The target is a DUF3090 domain-containing protein from Actinomycetota.

Target sequence: MSVFYEFEDVDAFTTGAIGQPGSRVFYLQARHGKQRVAVKCEKQQVSAIAQYLRTVLNDLPPPDDRPVSSALELAEPVHEAFVLGPIGLGYDRTSDRLVVQLEEFRLEDEDDTAGLDTGADDADTDGHIRLYVTRGQAASFCERAEQVVAAGRPDCQWCGSPIDPDGHPCARMN

Starting binder sequence: RLRRFARRYFGEAADDYEPFIVMSYDSSVGLYVVELYLRDPEGPERPDWILLLNPEQFKRFLRAAQ

All structures and binding effects described here are computed predictions, not experimental measurements.

## Step 1: R4E, L53R

In the starting binder, R4 in helix 1 forms a salt bridge with target D117, and L53 in strand 3 rests against target P86. Together, R4E and L53R give a large predicted loss and are dropped. The variant cannot be placed reliably on the target. Charge reversal near an aspartate and a new charge at a nonpolar contact are both plausible causes.

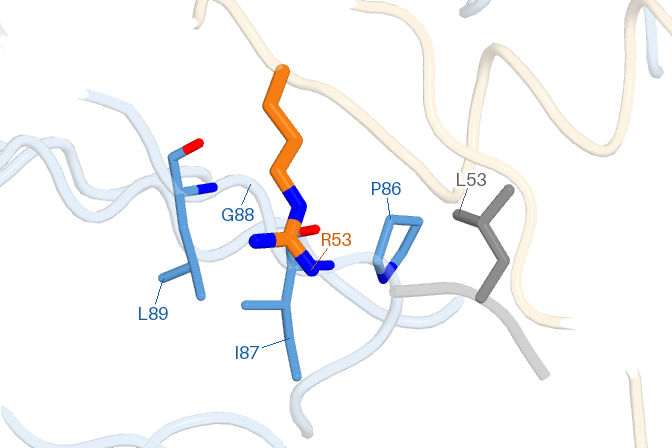
L53R near target P86, I87, G88 and L89, with the variant superimposed on the earlier pose (old side chain gray, new one orange, target residues blue). Each close-up shows one of several predicted models, with close polar atoms joined by dashes; a bond that most other predictions lack is treated as absent in the text.

## Step 2: D26T, S28G, Q57N

Binder D26 in strand 1 hydrogen-bonds to target Q51 and Y52, loop residue S28 grazes Q51, and Q57 in helix 3 lies against target G85 and P86. The calculation disfavors the combination. T26 bonds only to Y52, G28 has no lasting contact, and N57 retains only P86. The lost contacts may outweigh those binder Y9 gains with target Q101 and E103.

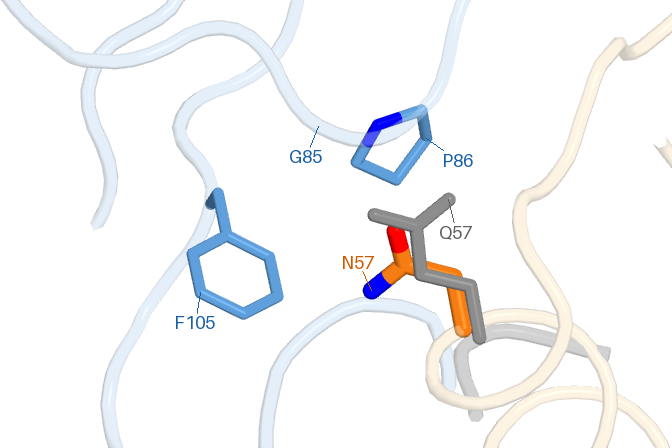
Q57N with target G85, P86 and F105.

## Step 3: R4E, D48S, L52F

Binder R4 pairs with target D117, and loop residue D48 brushes target L89, G90 and Y91. Binder L52 in strand 3 sits against target A48, Y52 and I87, sharing a backbone hydrogen bond with I87. The result is a predicted loss, with no dependable bound arrangement. Phenylalanine may crowd this site, but R4E, shared with step 1, could also be responsible.

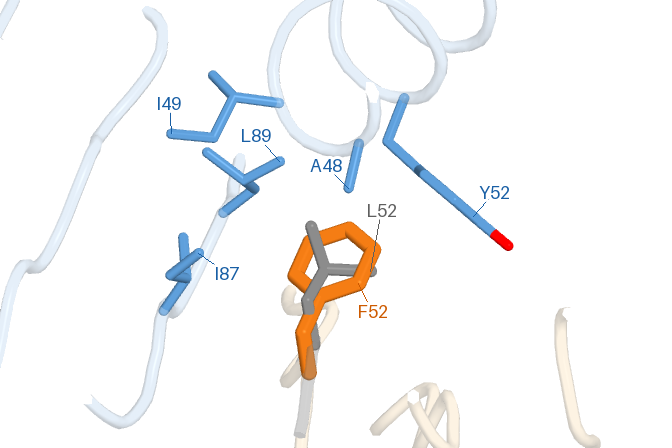
L52F among target A48, I49, Y52, I87 and L89.

## Step 4: V29N, R63K, A64I

Binder loop residue V29 contacts target S47 and A48. In helix 3, R63 forms a salt bridge with target D112, while A64 has no regular partner. Predicted binding is about unchanged, and the edits are not kept. N29 hydrogen-bonds to target S47 and Q51, but binder D26 loses its bond to Q51 and K63 only skims target T113. These changes may offset one another.

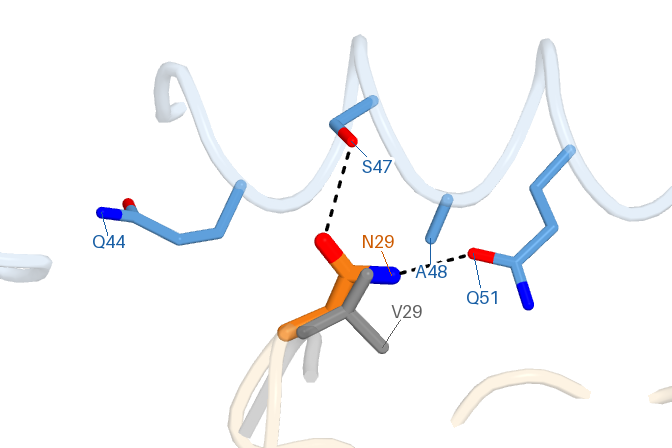
V29N with target Q44, S47, A48 and Q51.

## Step 5: V29H, R63S

These edits again replace binder V29, beside target S47 and A48, and R63, paired with target D112. The calculation shows no clear preference, so the starting binder remains the best design so far. H29 hydrogen-bonds to S47 and contacts target A48 and Q51, while binder D26 again loses Q51. S63 has no stable contact, suggesting that the salt bridge is dispensable.

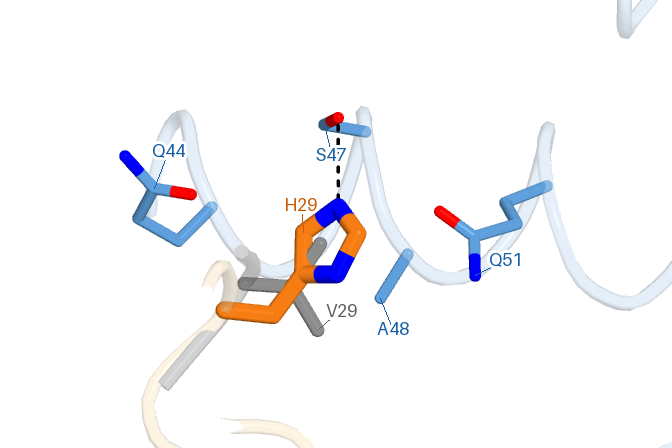
V29H with target Q44, S47, A48 and Q51.

## Step 6: I21S, Q57E

Binder I21 in strand 1 has no persistent target contact, and Q57 lies against target G85 and P86. The pair yields a predicted gain and is carried forward. S21 stays unengaged, E57 keeps the glutamine's contacts, and binder Y9 gains a hydrogen bond to target E103. That bond also appears in steps 2 and 4 without a net benefit, so the contacts do not readily explain the gain.

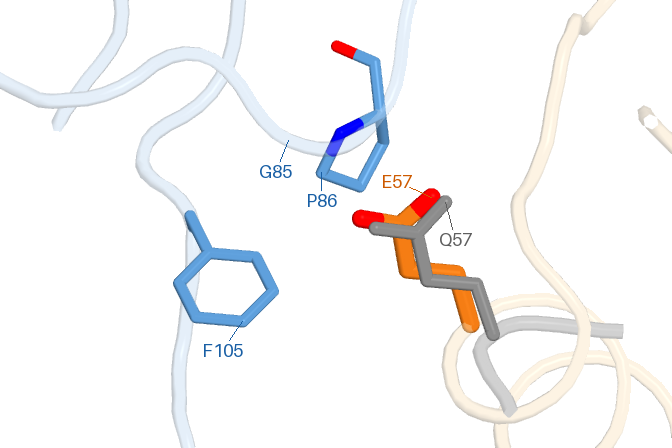
Q57E with target G85, P86 and F105.

## Step 7: R7Y, R60Y

Binder R7 in helix 1 has no regular partner, while R60 in helix 3 pairs with target E108 near the like charge of target R106. The computed effect is roughly neutral, and neither edit is retained. Y7 stays unengaged, and binder Y60 and E57 meet target F105. Added packing and relief of repulsion may balance the lost salt bridge.

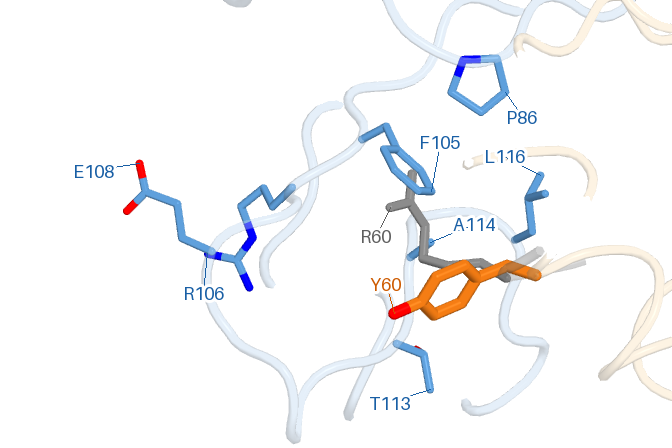
R60Y with target residues including F105, R106 and E108.

## Step 8: D26Q, L31I, E57H

Binder D26 bonds to target Q51 and Y52, L31 in strand 2 grazes target Q44 and A48, and E57 contacts target G85 and P86. This set is strongly disfavored by the calculation. I31 meets target Q44 and Q45, and H57 meets P86 and F105, but Q26 disengages. Binder V29 and V33 also lose their packing against the target helix, suggesting that D26 helps seat this region.

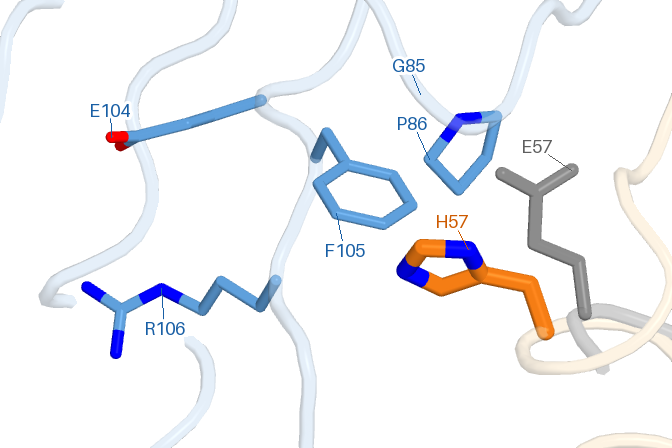
E57H with target G85, P86, E104, F105 and R106.

## Step 9: E42D, K59R

Neither binder E42, in a loop, nor K59, in helix 3, consistently touches the target. The prediction scarcely moves, and the edits are set aside. D42 remains free and R59 only brushes target E108, as seems reasonable for charge-preserving edits at the periphery.

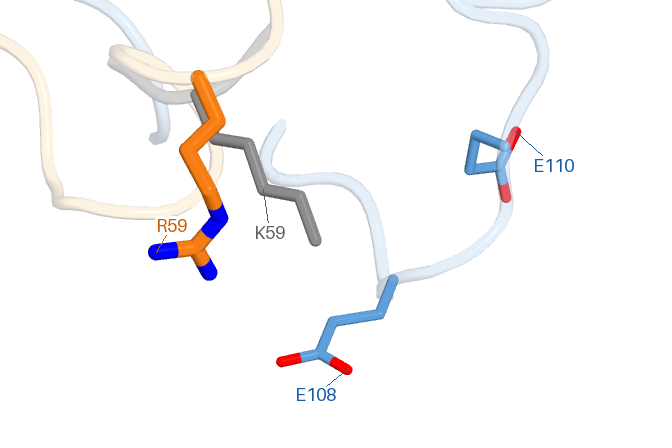
K59R with target E108 and E110.

## Step 10: Y9A, L53Y, R60M

Binder Y9 in helix 1 leans on target Q101 and hydrogen-bonds to E103. Binder L53 contacts target P86, and R60 pairs with target E108. A predicted loss follows. Y53 keeps the P86 contact, M60 touches E108 without pairing charges, and A9 merely skims target R130. Losing the tyrosine's interactions is a likely cause, although Y9A is not tested alone.

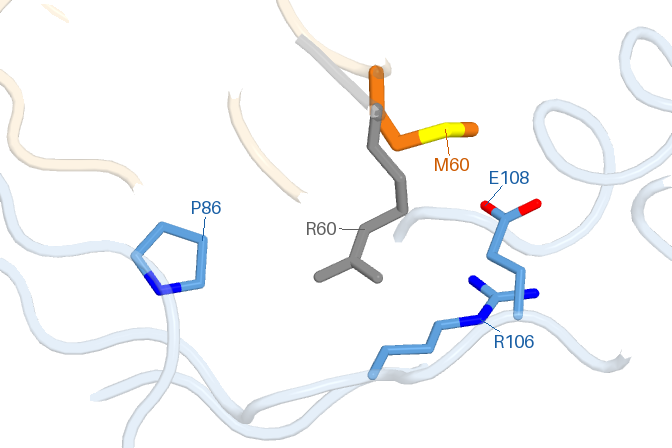
R60M with target P86, R106 and E108.

## Step 11: F20Y, L51V

Binder F20 in strand 1 has no lasting target contact, and L51 in strand 3 lightly touches target I87 and G88. The pair is favored by the calculation and joins the best design so far. Contacts at both positions are unchanged, but binder R8 gains a backbone hydrogen bond to target Q101, and binder Y9 settles against target G88. The benefit may be indirect, perhaps because the smaller valine leaves more room for helix 1.

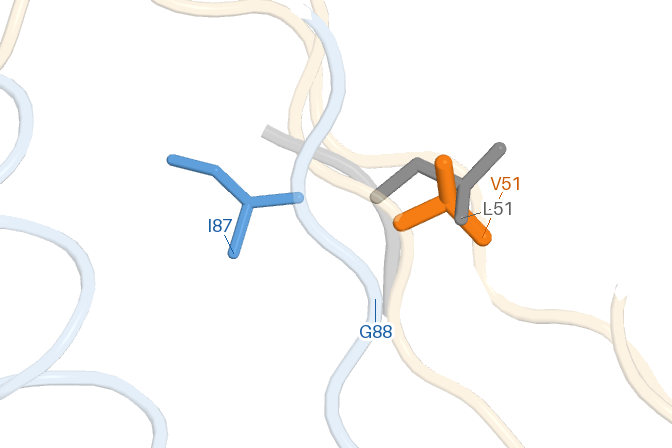
L51V with target I87 and G88.

## Step 12: Y9G, E42D

Binder Y9 now contacts target G88 and Q101, hydrogen-bonds to E103 and has a backbone hydrogen bond with R130, while binder E42 is unengaged. The predicted loss is large. G9 barely reaches R130, binder R8 loses its bond to Q101, and binder W49 loses its packing with R130. Since E42D appears tolerated in step 9, Y9G is the probable cause. Glycine removes the ring and may also loosen the helix.

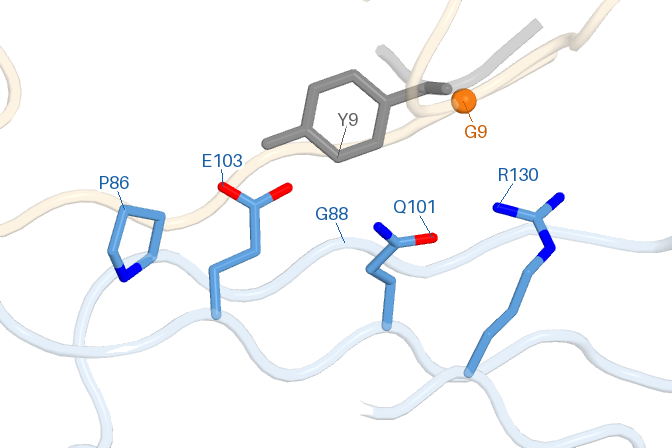
Y9G with target P86, G88, Q101, E103 and R130.

## Step 13: G43R, V51I

Binder loop residue G43 grazes target R93, and V51 lightly touches target I87 and G88. The calculation disfavors these edits. R43 finds no steady partner and I51 keeps the same light contacts, but binder Y9 parts from G88. As in step 11, extra bulk at position 51 may hinder Y9, though replacing a flexible loop glycine could also matter.

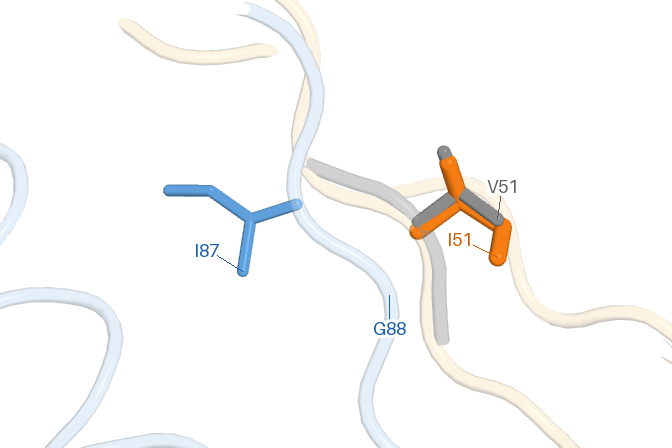
V51I with target I87 and G88.

## Step 14: D26L, S28H

Binder D26 hydrogen-bonds to target Q51 and Y52, and S28 lies just within reach of Q51. Replacing both brings a large predicted loss. Neither new residue holds a target contact, and binder V29 trades target S47 and A48 for Q44. A leucine side chain cannot accept hydrogen bonds, which may let the loop slip along the target helix.

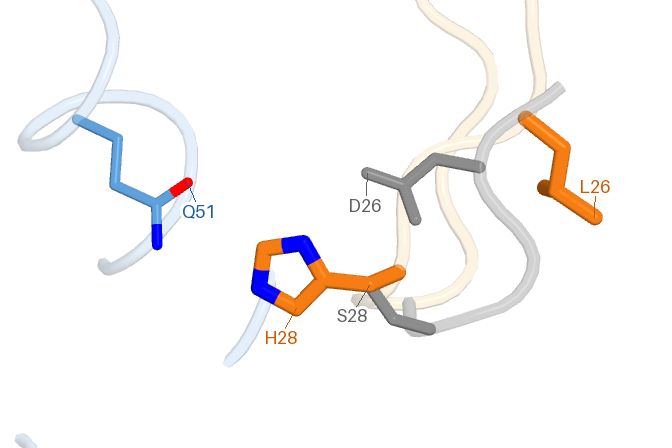
D26L and S28H near target Q51, with the old binder superimposed on the new pose.

## Step 15: R8H, D26M

Binder R8 in helix 1 has a salt bridge with target E103 and a backbone hydrogen bond to Q101, while D26 bonds to target Q51 and Y52. The variant is heavily disfavored by the calculation. H8 touches and hydrogen-bonds to E103 without the salt bridge, M26 disengages, and binder V33 leaves target Y52. Both edits may contribute, with D26M echoing steps 8 and 14.

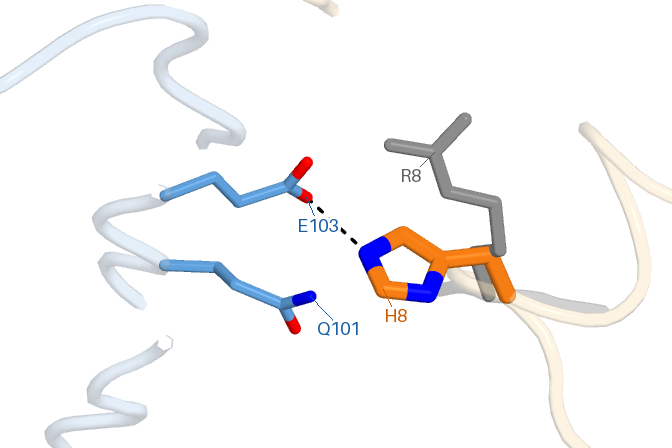
R8H with target Q101 and E103.

## Step 16: Y9K, V29N, N54L

Binder Y9 engages target G88, Q101, E103 and R130. In the binder's loops, V29 contacts target S47 and A48, and N54 brushes target F105. The calculation returns a large loss. N29 bonds to target S47 and Q51, and L54 lies against F105, but K9 only skims Q101 and E103. Binder R8 and W49 lose the same contacts as in step 12, pointing again to the missing tyrosine.

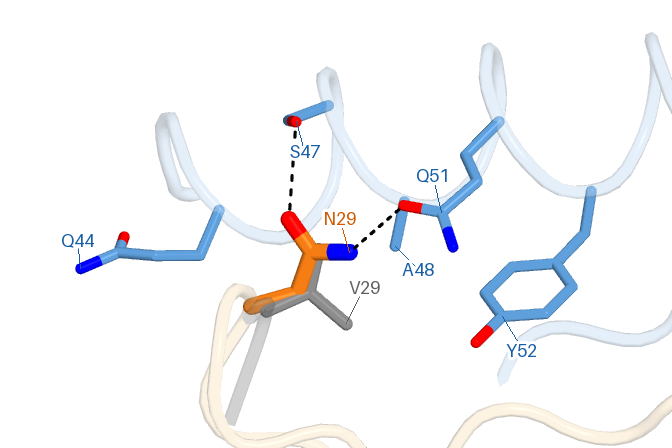
V29N with target Q44, S47, A48, Q51 and Y52.

## Step 17: S27P, D48N, E56L

Binder S27, in a loop, and E56, in helix 3, have no stable contacts at this stage, and D48 grazes target L89, G90 and Y91. These edits produce a predicted gain and are kept. P27 remains unengaged, N48 brushes L89 and G90, and L56 just reaches target R106 and L107. The contacts explain little. Proline might stiffen the loop beside binder D26, and shedding negative charges might suit this acidic target.

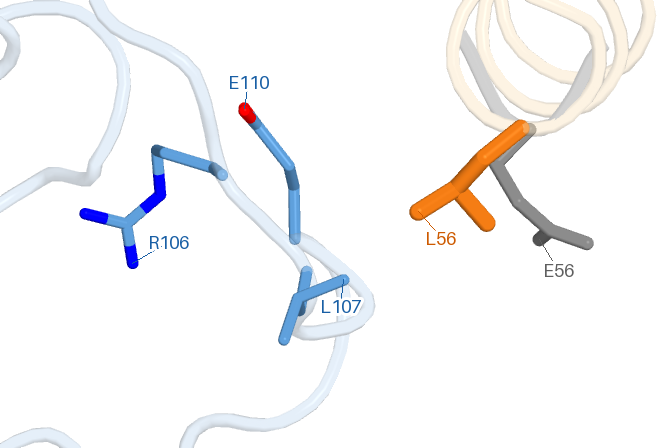
E56L with target R106, L107 and E110.

## Step 18: E45W, I50L, N54V

Binder loop residue E45 has a backbone hydrogen bond with target R93, and N54 skims target F105. Binder I50 in strand 3 rests on target Y52 and pairs its backbone with target L89. A large predicted loss results. W45 and V54 disengage and the binder shifts, placing L50 against target G88 and L89 while binder V51 takes over the former contacts of I50. This suggests a slip in strand register, perhaps from losing the β-branched isoleucine, though no edit is isolated.

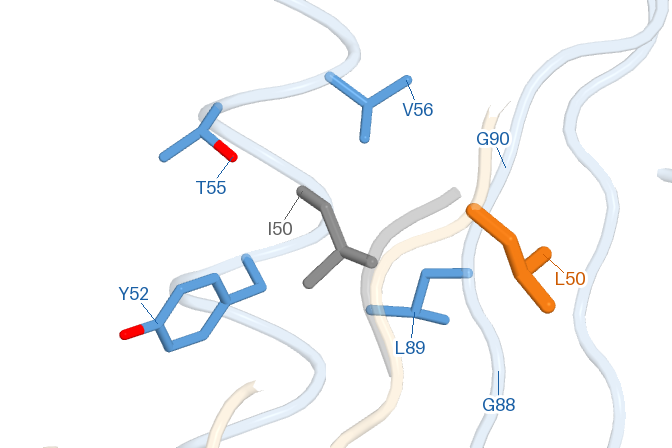
I50L with target Y52, T55, V56, G88, L89 and G90.

## Final design and target preferences

The best design overall comes from step 17. It carries F20Y, I21S, S27P, D48N, L51V, E56L and Q57E, with a large predicted gain over the start and a confidently modelled interface.

Final binder sequence: RLRRFARRYFGEAADDYEPYSVMSYDPSVGLYVVELYLRDPEGPERPNWIVLLNPLEFKRFLRAAQ

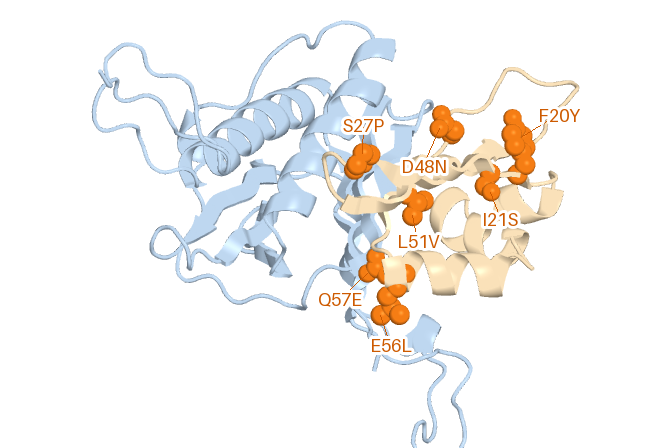
The final complex, with the target pale blue, the binder pale orange and side chains that differ from the start as orange spheres.

The predictions favor a binder strand that pairs with the target backbone at I87 and L89 and presents nonpolar side chains. Binder I50 and L52 provide that pairing and, with V33, pack against target Y52. Binder W49 covers target G88 to G90, V99 and R130, while binder L53 and E57 meet target P86. Support for W49 and V33 is structural only, as neither is edited.

Around this strand, the calculation favors aspartate at binder position 26 to accept hydrogen bonds from target Q51 and Y52, and tyrosine at position 9 to reach target G88, Q101 and E103. Every replacement of either accompanies a predicted loss, though always alongside other edits. More tentatively, it favors arginine at position 8, opposite target E103, and a compact valine at 51. Binder positions 29, 60 and 63 appear more permissive.

The predictions argue against removing D26 or Y9, disturbing the strand pairing and, less certainly, reversing the charge of binder R4. The predicted gains come from sets of mostly peripheral edits that leave the central contacts intact.